# Nanobody substitutions at the interface with YiaG

The starting design was a nanobody modelled with all three CDRs and part of its framework against a largely helical surface of YiaG, a DNA-binding transcriptional regulator from Rhodocyclus tenuis. Every structure and binding outcome here came from computation, not measurement.

Target sequence: MKSINAKTVSGADALALRREKKLNQAQFWGPIGVTQSGGSRYENGRNLPKPIRLLLAIAHGSEADSKKAVAQIRGEAS

Starting nanobody: QVQLVETGGGSVQAGDSLTLSCAASERNYLILSVGWYRQVPGKEREPVAALTVFAGMPNYADSVEGRFTISRDNAKNTMYLRMSSLKPEDTAVYYCAALAADRGSRVSFYWGQGTQVTVSS

The two are predicted to dock like this:
Amino acid sequence: MKSINAKTVSGADALALRREKKLNQAQFWGPIGVTQSGGSRYENGRNLPKPIRLLLAIAHGSEADSKKAVAQIRGEAS
Amino acid sequence: QVQLVETGGGSVQAGDSLTLSCAASERNYLILSVGWYRQVPGKEREPVAALTVFAGMPNYADSVEGRFTISRDNAKNTMYLRMSSLKPEDTAVYYCAALAADRGSRVSFYWGQGTQVTVSS
Repeated sequence: MKSINAKTVSGADALALRREKKLNQAQFWGPIGVTQSGGSRYENGRNLPKPIRLLLAIAHGSEADSKKAVAQIRGEAS
Repeated sequence: QVQLVETGGGSVQAGDSLTLSCAASERNYLILSVGWYRQVPGKEREPVAALTVFAGMPNYADSVEGRFTISRDNAKNTMYLRMSSLKPEDTAVYYCAALAADRGSRVSFYWGQGTQVTVSS
């Protein structure tokens, strides 16, 4: 499982990961709460807001990435 | 496990409105995102409306934008899809779905069983 850094992941990183996983845009972005057209815009240069970066780590990152991102969403336990 | 239960499907005429509901059975999960998908026979399921729950960010497929509204009632642990100005091409099985974390922060993606929406000319 490839690591995803929620602080820095970009739309281009997401595109590369989606292609590596051999998923179409609806399959990749849907679990994150983003439609196919929304995902296309991110992959083509629209800035990824922090909530979307966290969800990328959760849905497509390593178990460690996912748990870190969920902990951040649950609260400021830093 | 989260069980998602859809209600509100049915047969209507073009131009009518319907509201679908999706109730989640378990309150000890953190709901991260929710969405409505639809599937026409012979095609893959497609997301039509979605919401990043913790951030309140809705988005829609271009084909339904302006006509469909996703919303959530946190107190009832229920998501809604209000569909207005329905067209025959909106005919499909509609599925609700959720990305959720359990108490141990394990994340899974959950599906409802689907509800049929049929829009006649």

Numbering runs sequentially along each chain, not by an antibody scheme. CDR2 covered the target's Pro51, Ile52 and Leu55 and hydrogen-bonded to its Gly33 and Thr35. CDR1 and CDR3 met the target's Pro31, Ile58 and the helix bearing Val70, Ile73 and Arg74. Framework Asp62 formed a salt bridge with target Arg41.

Each trial altered the reference, meaning the best design up to that point.

## Trial 1: M57F and F109V

Versus the reference, this variant was predicted to be much the weaker binder. In CDR2, Phe57 kept methionine's contacts with target Pro49 and Ile52 but lost Pro51. In CDR3, the smaller Val109 scarcely reached target Pro31, where phenylalanine had rested. Either loss could have mattered.

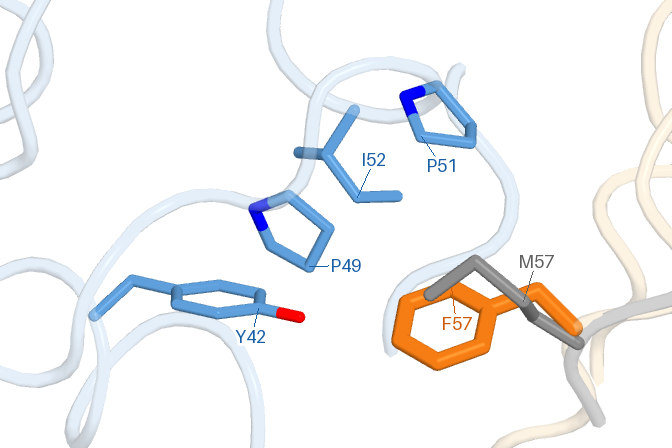
M57F near target Pro49, Pro51 and Ile52, with the old side chain gray, the new one orange and target residues blue. Only one of the repeated predictions is pictured each time, with dashes for its possible hydrogen bonds; a bond that most other predictions lack is treated as absent in the text.

## Trial 2: S105H and F109M

The modelled hold on the target was looser than the reference's. CDR3's Ser105 had lain against target Val70; histidine added Lys67, Ala71 and hydrogen bonds to Arg74 and Glu76. Binder Met109 still met target Pro31. These richer contacts did not explain the decline.

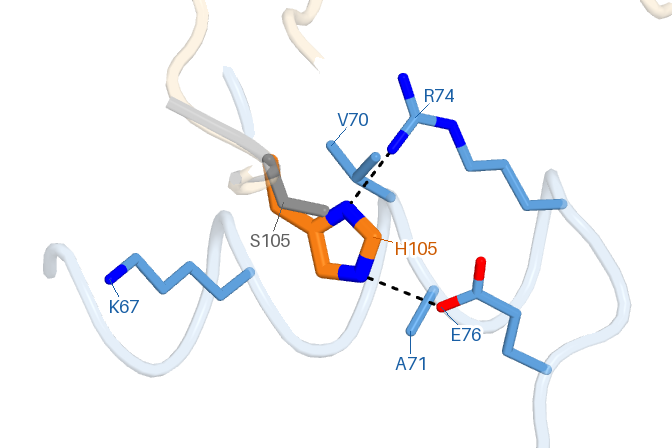
S105H with target Lys67, Val70, Ala71, Arg74 and Glu76.

## Trial 3: M57I and S105G

The computed binding outlook was negative. Binder Ile57 made no lasting contact where methionine had spanned target Pro49, Pro51 and Ile52, and Gly105, lacking a side chain, only grazed target Val70 and its neighbours. Both substitutions thinned the packing, a plausible cause.

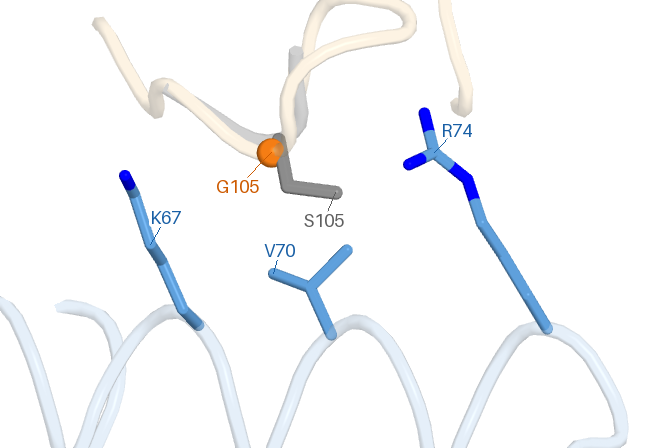
S105G with target Lys67, Val70 and Arg74.

## Trial 4: L30V and G104P

This variant was predicted to bind far more weakly than the reference. CDR1's Val30 leaned on target Arg74, as leucine had. In CDR3, Gly104 had brushed target Lys67, whereas proline brushed Arg74. The contacts explained little, though proline may have restricted the loop's backbone.

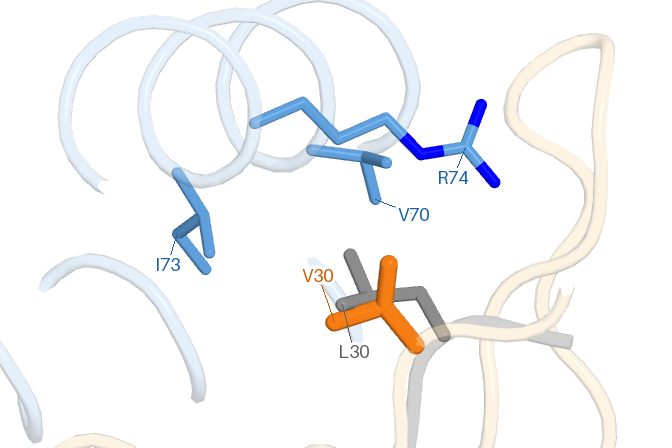
L30V with target Val70, Ile73 and Arg74.

## Trial 5: L32V and S105W

Judged against the reference, the predicted grip was looser. CDR1's Val32 kept leucine's contact with target Ile73 but traded Ile58 for Leu55. Binder Trp105 left target Val70 for the polar Glu63, Ser66 and Lys67, perhaps poorer partners for a large ring. New CDR3 backbone bonds to target Arg74 evidently did not compensate.

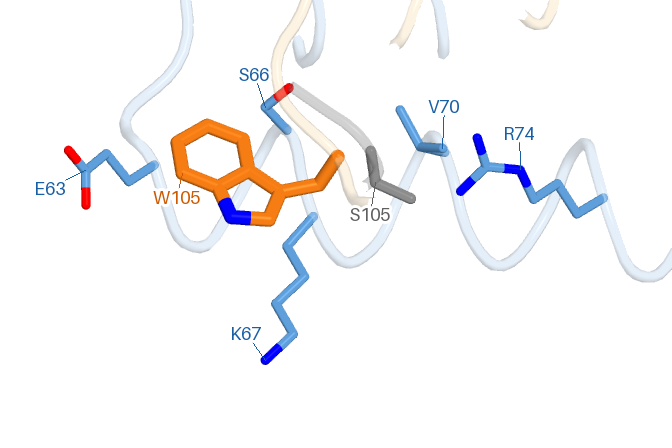
S105W with target Glu63, Ser66, Lys67, Val70 and Arg74.

## Trial 6: F54L and S105T

The outlook for binding was computed to be unfavorable. CDR2's Leu54 met target Pro51, Leu55 and Ile73, like phenylalanine, and binder Thr105 added target Lys67 to Val70. Binder Met57 slipped off target Pro51, but other contacts formed, leaving the cause unclear.

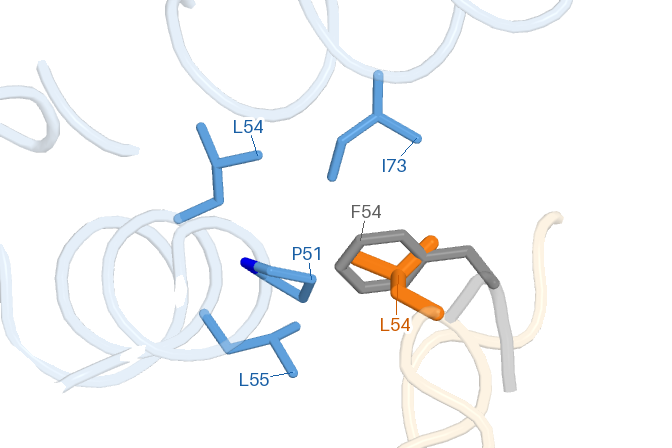
F54L with target Pro51, Leu54, Leu55 and Ile73.

## Trial 7: F54M and N59V

Prediction made this much the weaker binder, with no reliable placement on the target. The new contacts were therefore unknown. Methionine removed the ring beside target Pro51, and valine could not supply the side-chain hydrogen bonding of CDR2's Asn59, which had engaged target Gly33 and Thr35. Either might have unsettled the interface.

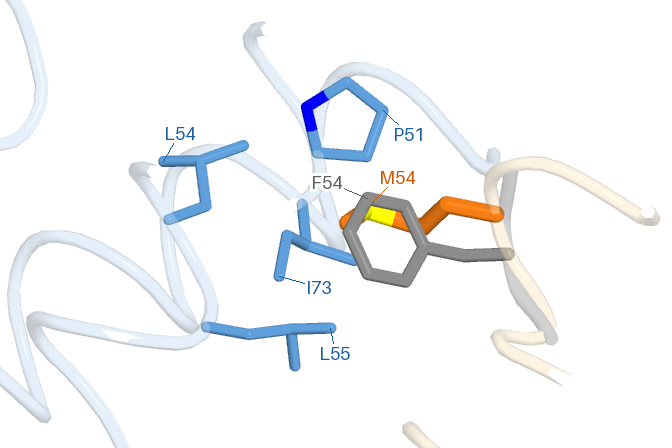
F54M with target Pro51, Leu54, Leu55 and Ile73.

## Trial 8: T52I

The modelled hold was firmer than the reference's. CDR2's Thr52 had touched target Leu55; isoleucine also reached the target's own Ile52. Replacing a hydroxyl with a longer hydrocarbon branch probably suited this nonpolar patch. Binder Asp62 gained a hydrogen bond to target Ser37, while binder Ala101 left target Val70. T52I was carried forward.

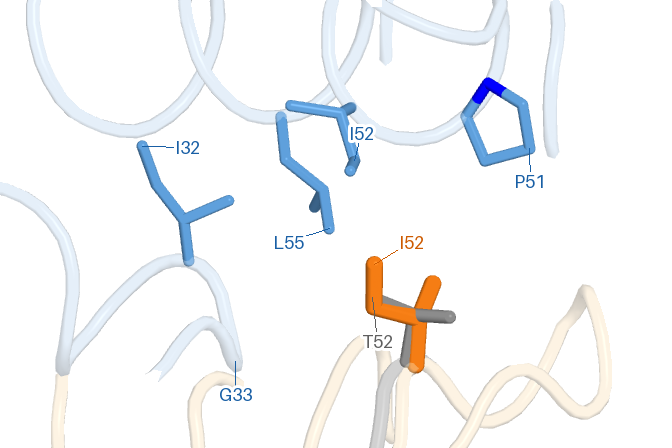
T52I with target Ile32, Gly33, Pro51, Ile52 and Leu55.

## Trial 9: S33L and V107F

The predicted effect on binding was negative. CDR1's Leu33 packed against target Ile32 but gave up serine's hydrogen bond to the target's Pro31 backbone. CDR3's Phe107 added target Ala59 to Ile58. Binder Asn59 also lost its bonds to the target backbone, so the extra packing may have cost too much polar anchoring.

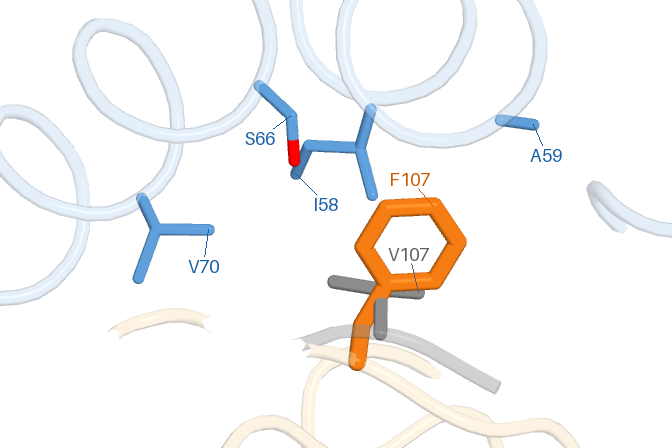
V107F with target Ile58, Ala59, Ser66 and Val70.

## Trial 10: I52V and S105L

Versus the reference, this was expected to be the weaker binder. The shorter binder Val52 touched target Gly33 and Leu55 but no longer target Ile52. Binder Leu105 met target Lys67 and Val70 but lacked the hydrogen bond to Arg74 that serine made in this reference. Both losses were plausible causes.

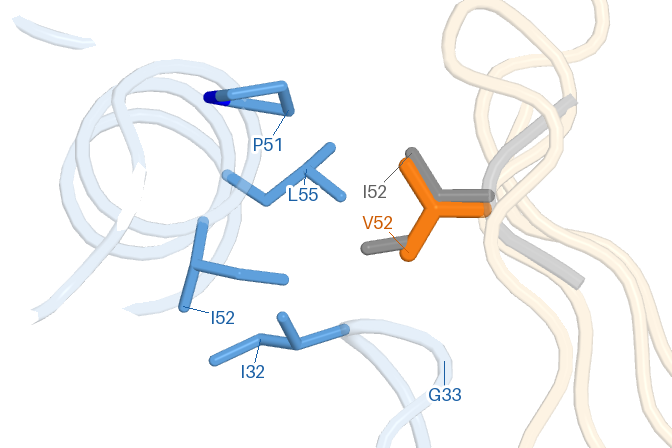
I52V with target Ile32, Gly33, Pro51, Ile52 and Leu55.

## Trial 11: S33I and S105V

The computed grip was far looser than the reference's. Binder Ile33 packed against target Ile32, Gly33 and Leu55, and Val105 moved from target Val70 to Lys67. The serines' hydrogen bonds to target Pro31 and Arg74 vanished, as did binder Asn59's to target Thr35. Nonpolar contact apparently could not replace them.

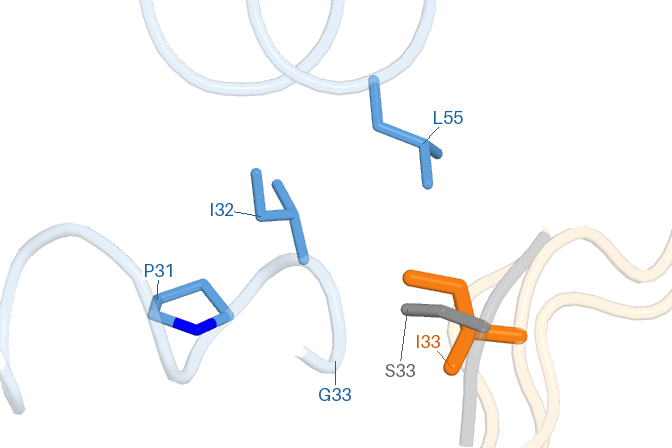
S33I with target Pro31, Ile32, Gly33 and Leu55.

## Trial 12: L51A and F54Y

The predicted binding outlook was positive. CDR2's Ala51, like leucine, only skimmed target Gly33. Binder Tyr54 kept a ring against target Pro51 and Ile73 but lost Leu55. The binder's Ala50, Ile52 and Ala101 gained target Val34, Pro51 and Val70 respectively, suggesting closer seating. Neither substitution could be credited alone, and both entered the reference.

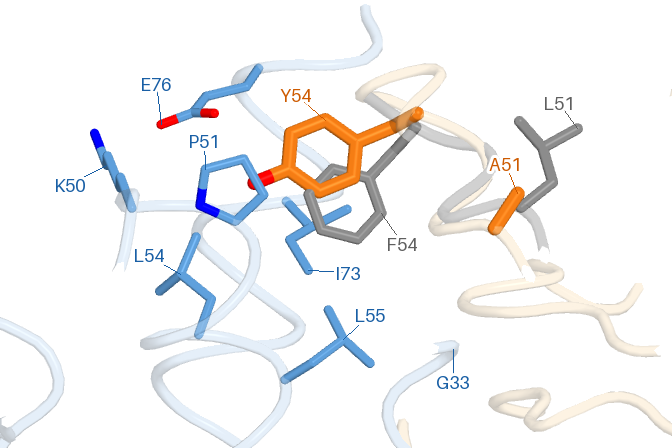
F54Y and L51A with target Gly33, Pro51, Leu55 and Ile73.

## Trial 13: I52W and F109Y

This variant was predicted to bind far more weakly, and no dependable complex emerged. Binder Ile52 had fitted among target Pro51, Ile52 and Leu55, where tryptophan may have been too bulky. Tyrosine's added hydroxyl at binder position 109, previously against target Pro31, could also have contributed.

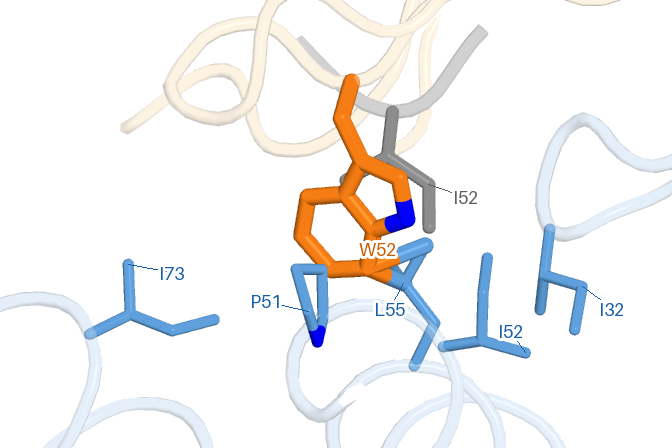
I52W with target Ile32, Pro51, Ile52 and Leu55.

## Trial 14: L99Y

The modelled hold was about as firm as the reference's. CDR3's Leu99 had only grazed target Pro31, Leu55 and Ile58; tyrosine packed against these and Ala59. Binder Ser105 lost its hydrogen bond to target Arg74, possibly offsetting the gain. Leucine stayed.

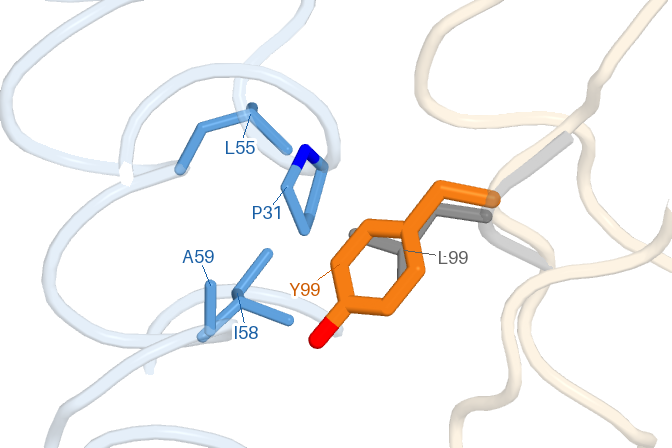
L99Y with target Pro31, Leu55, Ile58 and Ala59.

## Trial 15: S33V

The computed outlook for binding was negative. Binder Val33 touched target Ile32 and Leu55 but lost serine's bond to the target's Pro31 backbone, and framework Pro47 left target Ala26 and Thr35. Tested alone, this substitution suggested that the hydroxyl mattered more than added nonpolar surface.

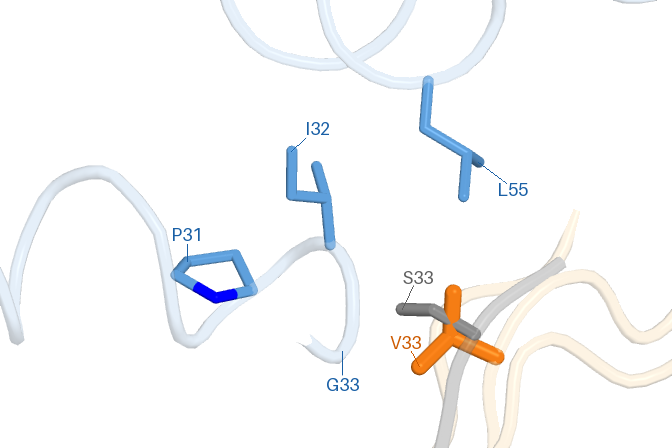
S33V with target Pro31, Ile32, Gly33 and Leu55.

## Trial 16: S33T and N59D

Versus the reference, this was predicted to be the stronger binder. Binder Thr33 kept the bond to the target's Pro31 backbone while packing against Ile32, Gly33 and Leu55, apparently combining serine's hydroxyl with valine's shape. Binder Asp59 retained asparagine's bonds to target Thr35, though not to Gly33. Both were carried forward, their separate effects unknown.

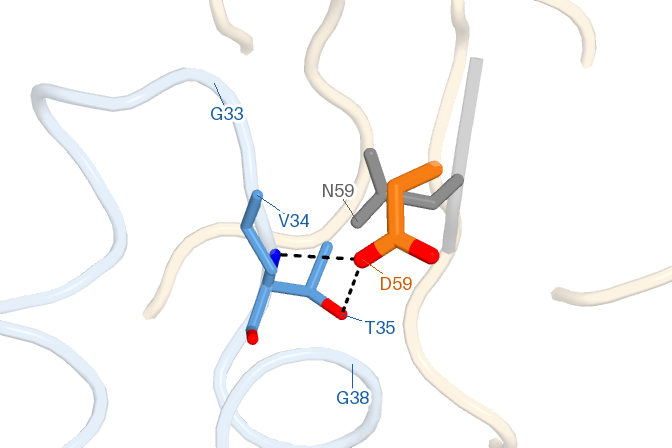
N59D with target Gly33, Val34, Thr35 and Gly38.

## Trial 17: L99P and S105I

The predicted grip was far looser, and the variant could not be placed with confidence. Binder Leu99 had made only glancing contact, but proline may have distorted the base of CDR3. Isoleucine also lacked the hydroxyl of binder Ser105, which had bonded to target Arg74.

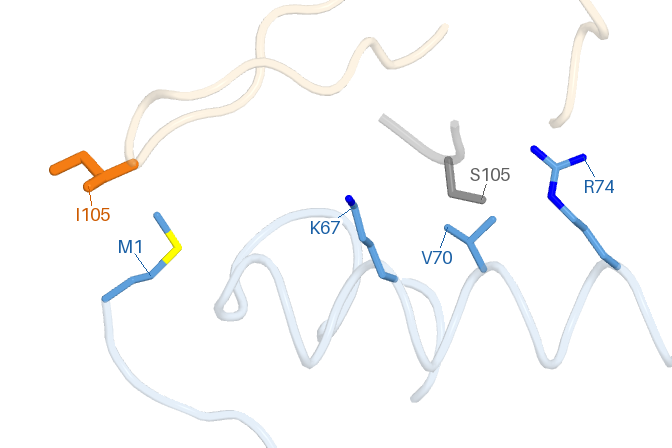
S105I, with the variant laid onto the earlier design's pose, near target Lys67, Val70 and Arg74.

## The final design

The best design, from trial 16, carried S33T, L51A, T52I, F54Y and N59D. Its interface was confidently modelled, and it was predicted to bind far better than the start.

Final nanobody: QVQLVETGGGSVQAGDSLTLSCAASERNYLILTVGWYRQVPGKEREPVAAAIVYAGMPDYADSVEGRFTISRDNAKNTMYLRMSSLKPEDTAVYYCAALAADRGSRVSFYWGQGTQVTVSS

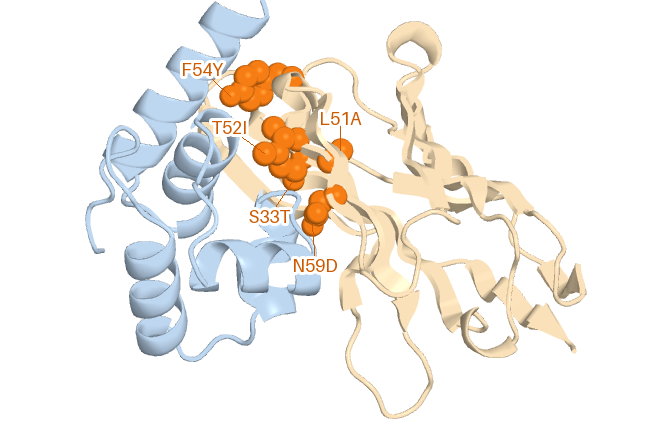
The final complex, with the target pale blue, the binder pale orange and side chains that differ from the start as orange spheres.

## What the target wants from a binder

The predictions favored nonpolar CDR2 side chains over the target's Pro51, Ile52, Leu55 and Ile73: isoleucine at binder position 52, an aromatic ring at 54 and methionine at 57. The binder's Leu30, Leu32, Val107 and Phe109 completed the packing, against target Arg74, Ile58 and Pro31.

They also favored compact polar anchors on the binder: threonine or serine at 33 for the target's Pro31 backbone, aspartate or asparagine at 59 for target Thr35, and serine at 105 beside target Val70 and Arg74. Binder Asp62 retained its salt bridge to target Arg41.

The predictions argued against purely nonpolar residues at binder position 33. Replacing Ser105, putting proline in CDR3, and using valine or tryptophan at 52 also accompanied weaker predicted binding, though always alongside a second substitution. Added contacts were no assurance of improvement, particularly when a hydrogen bond was lost.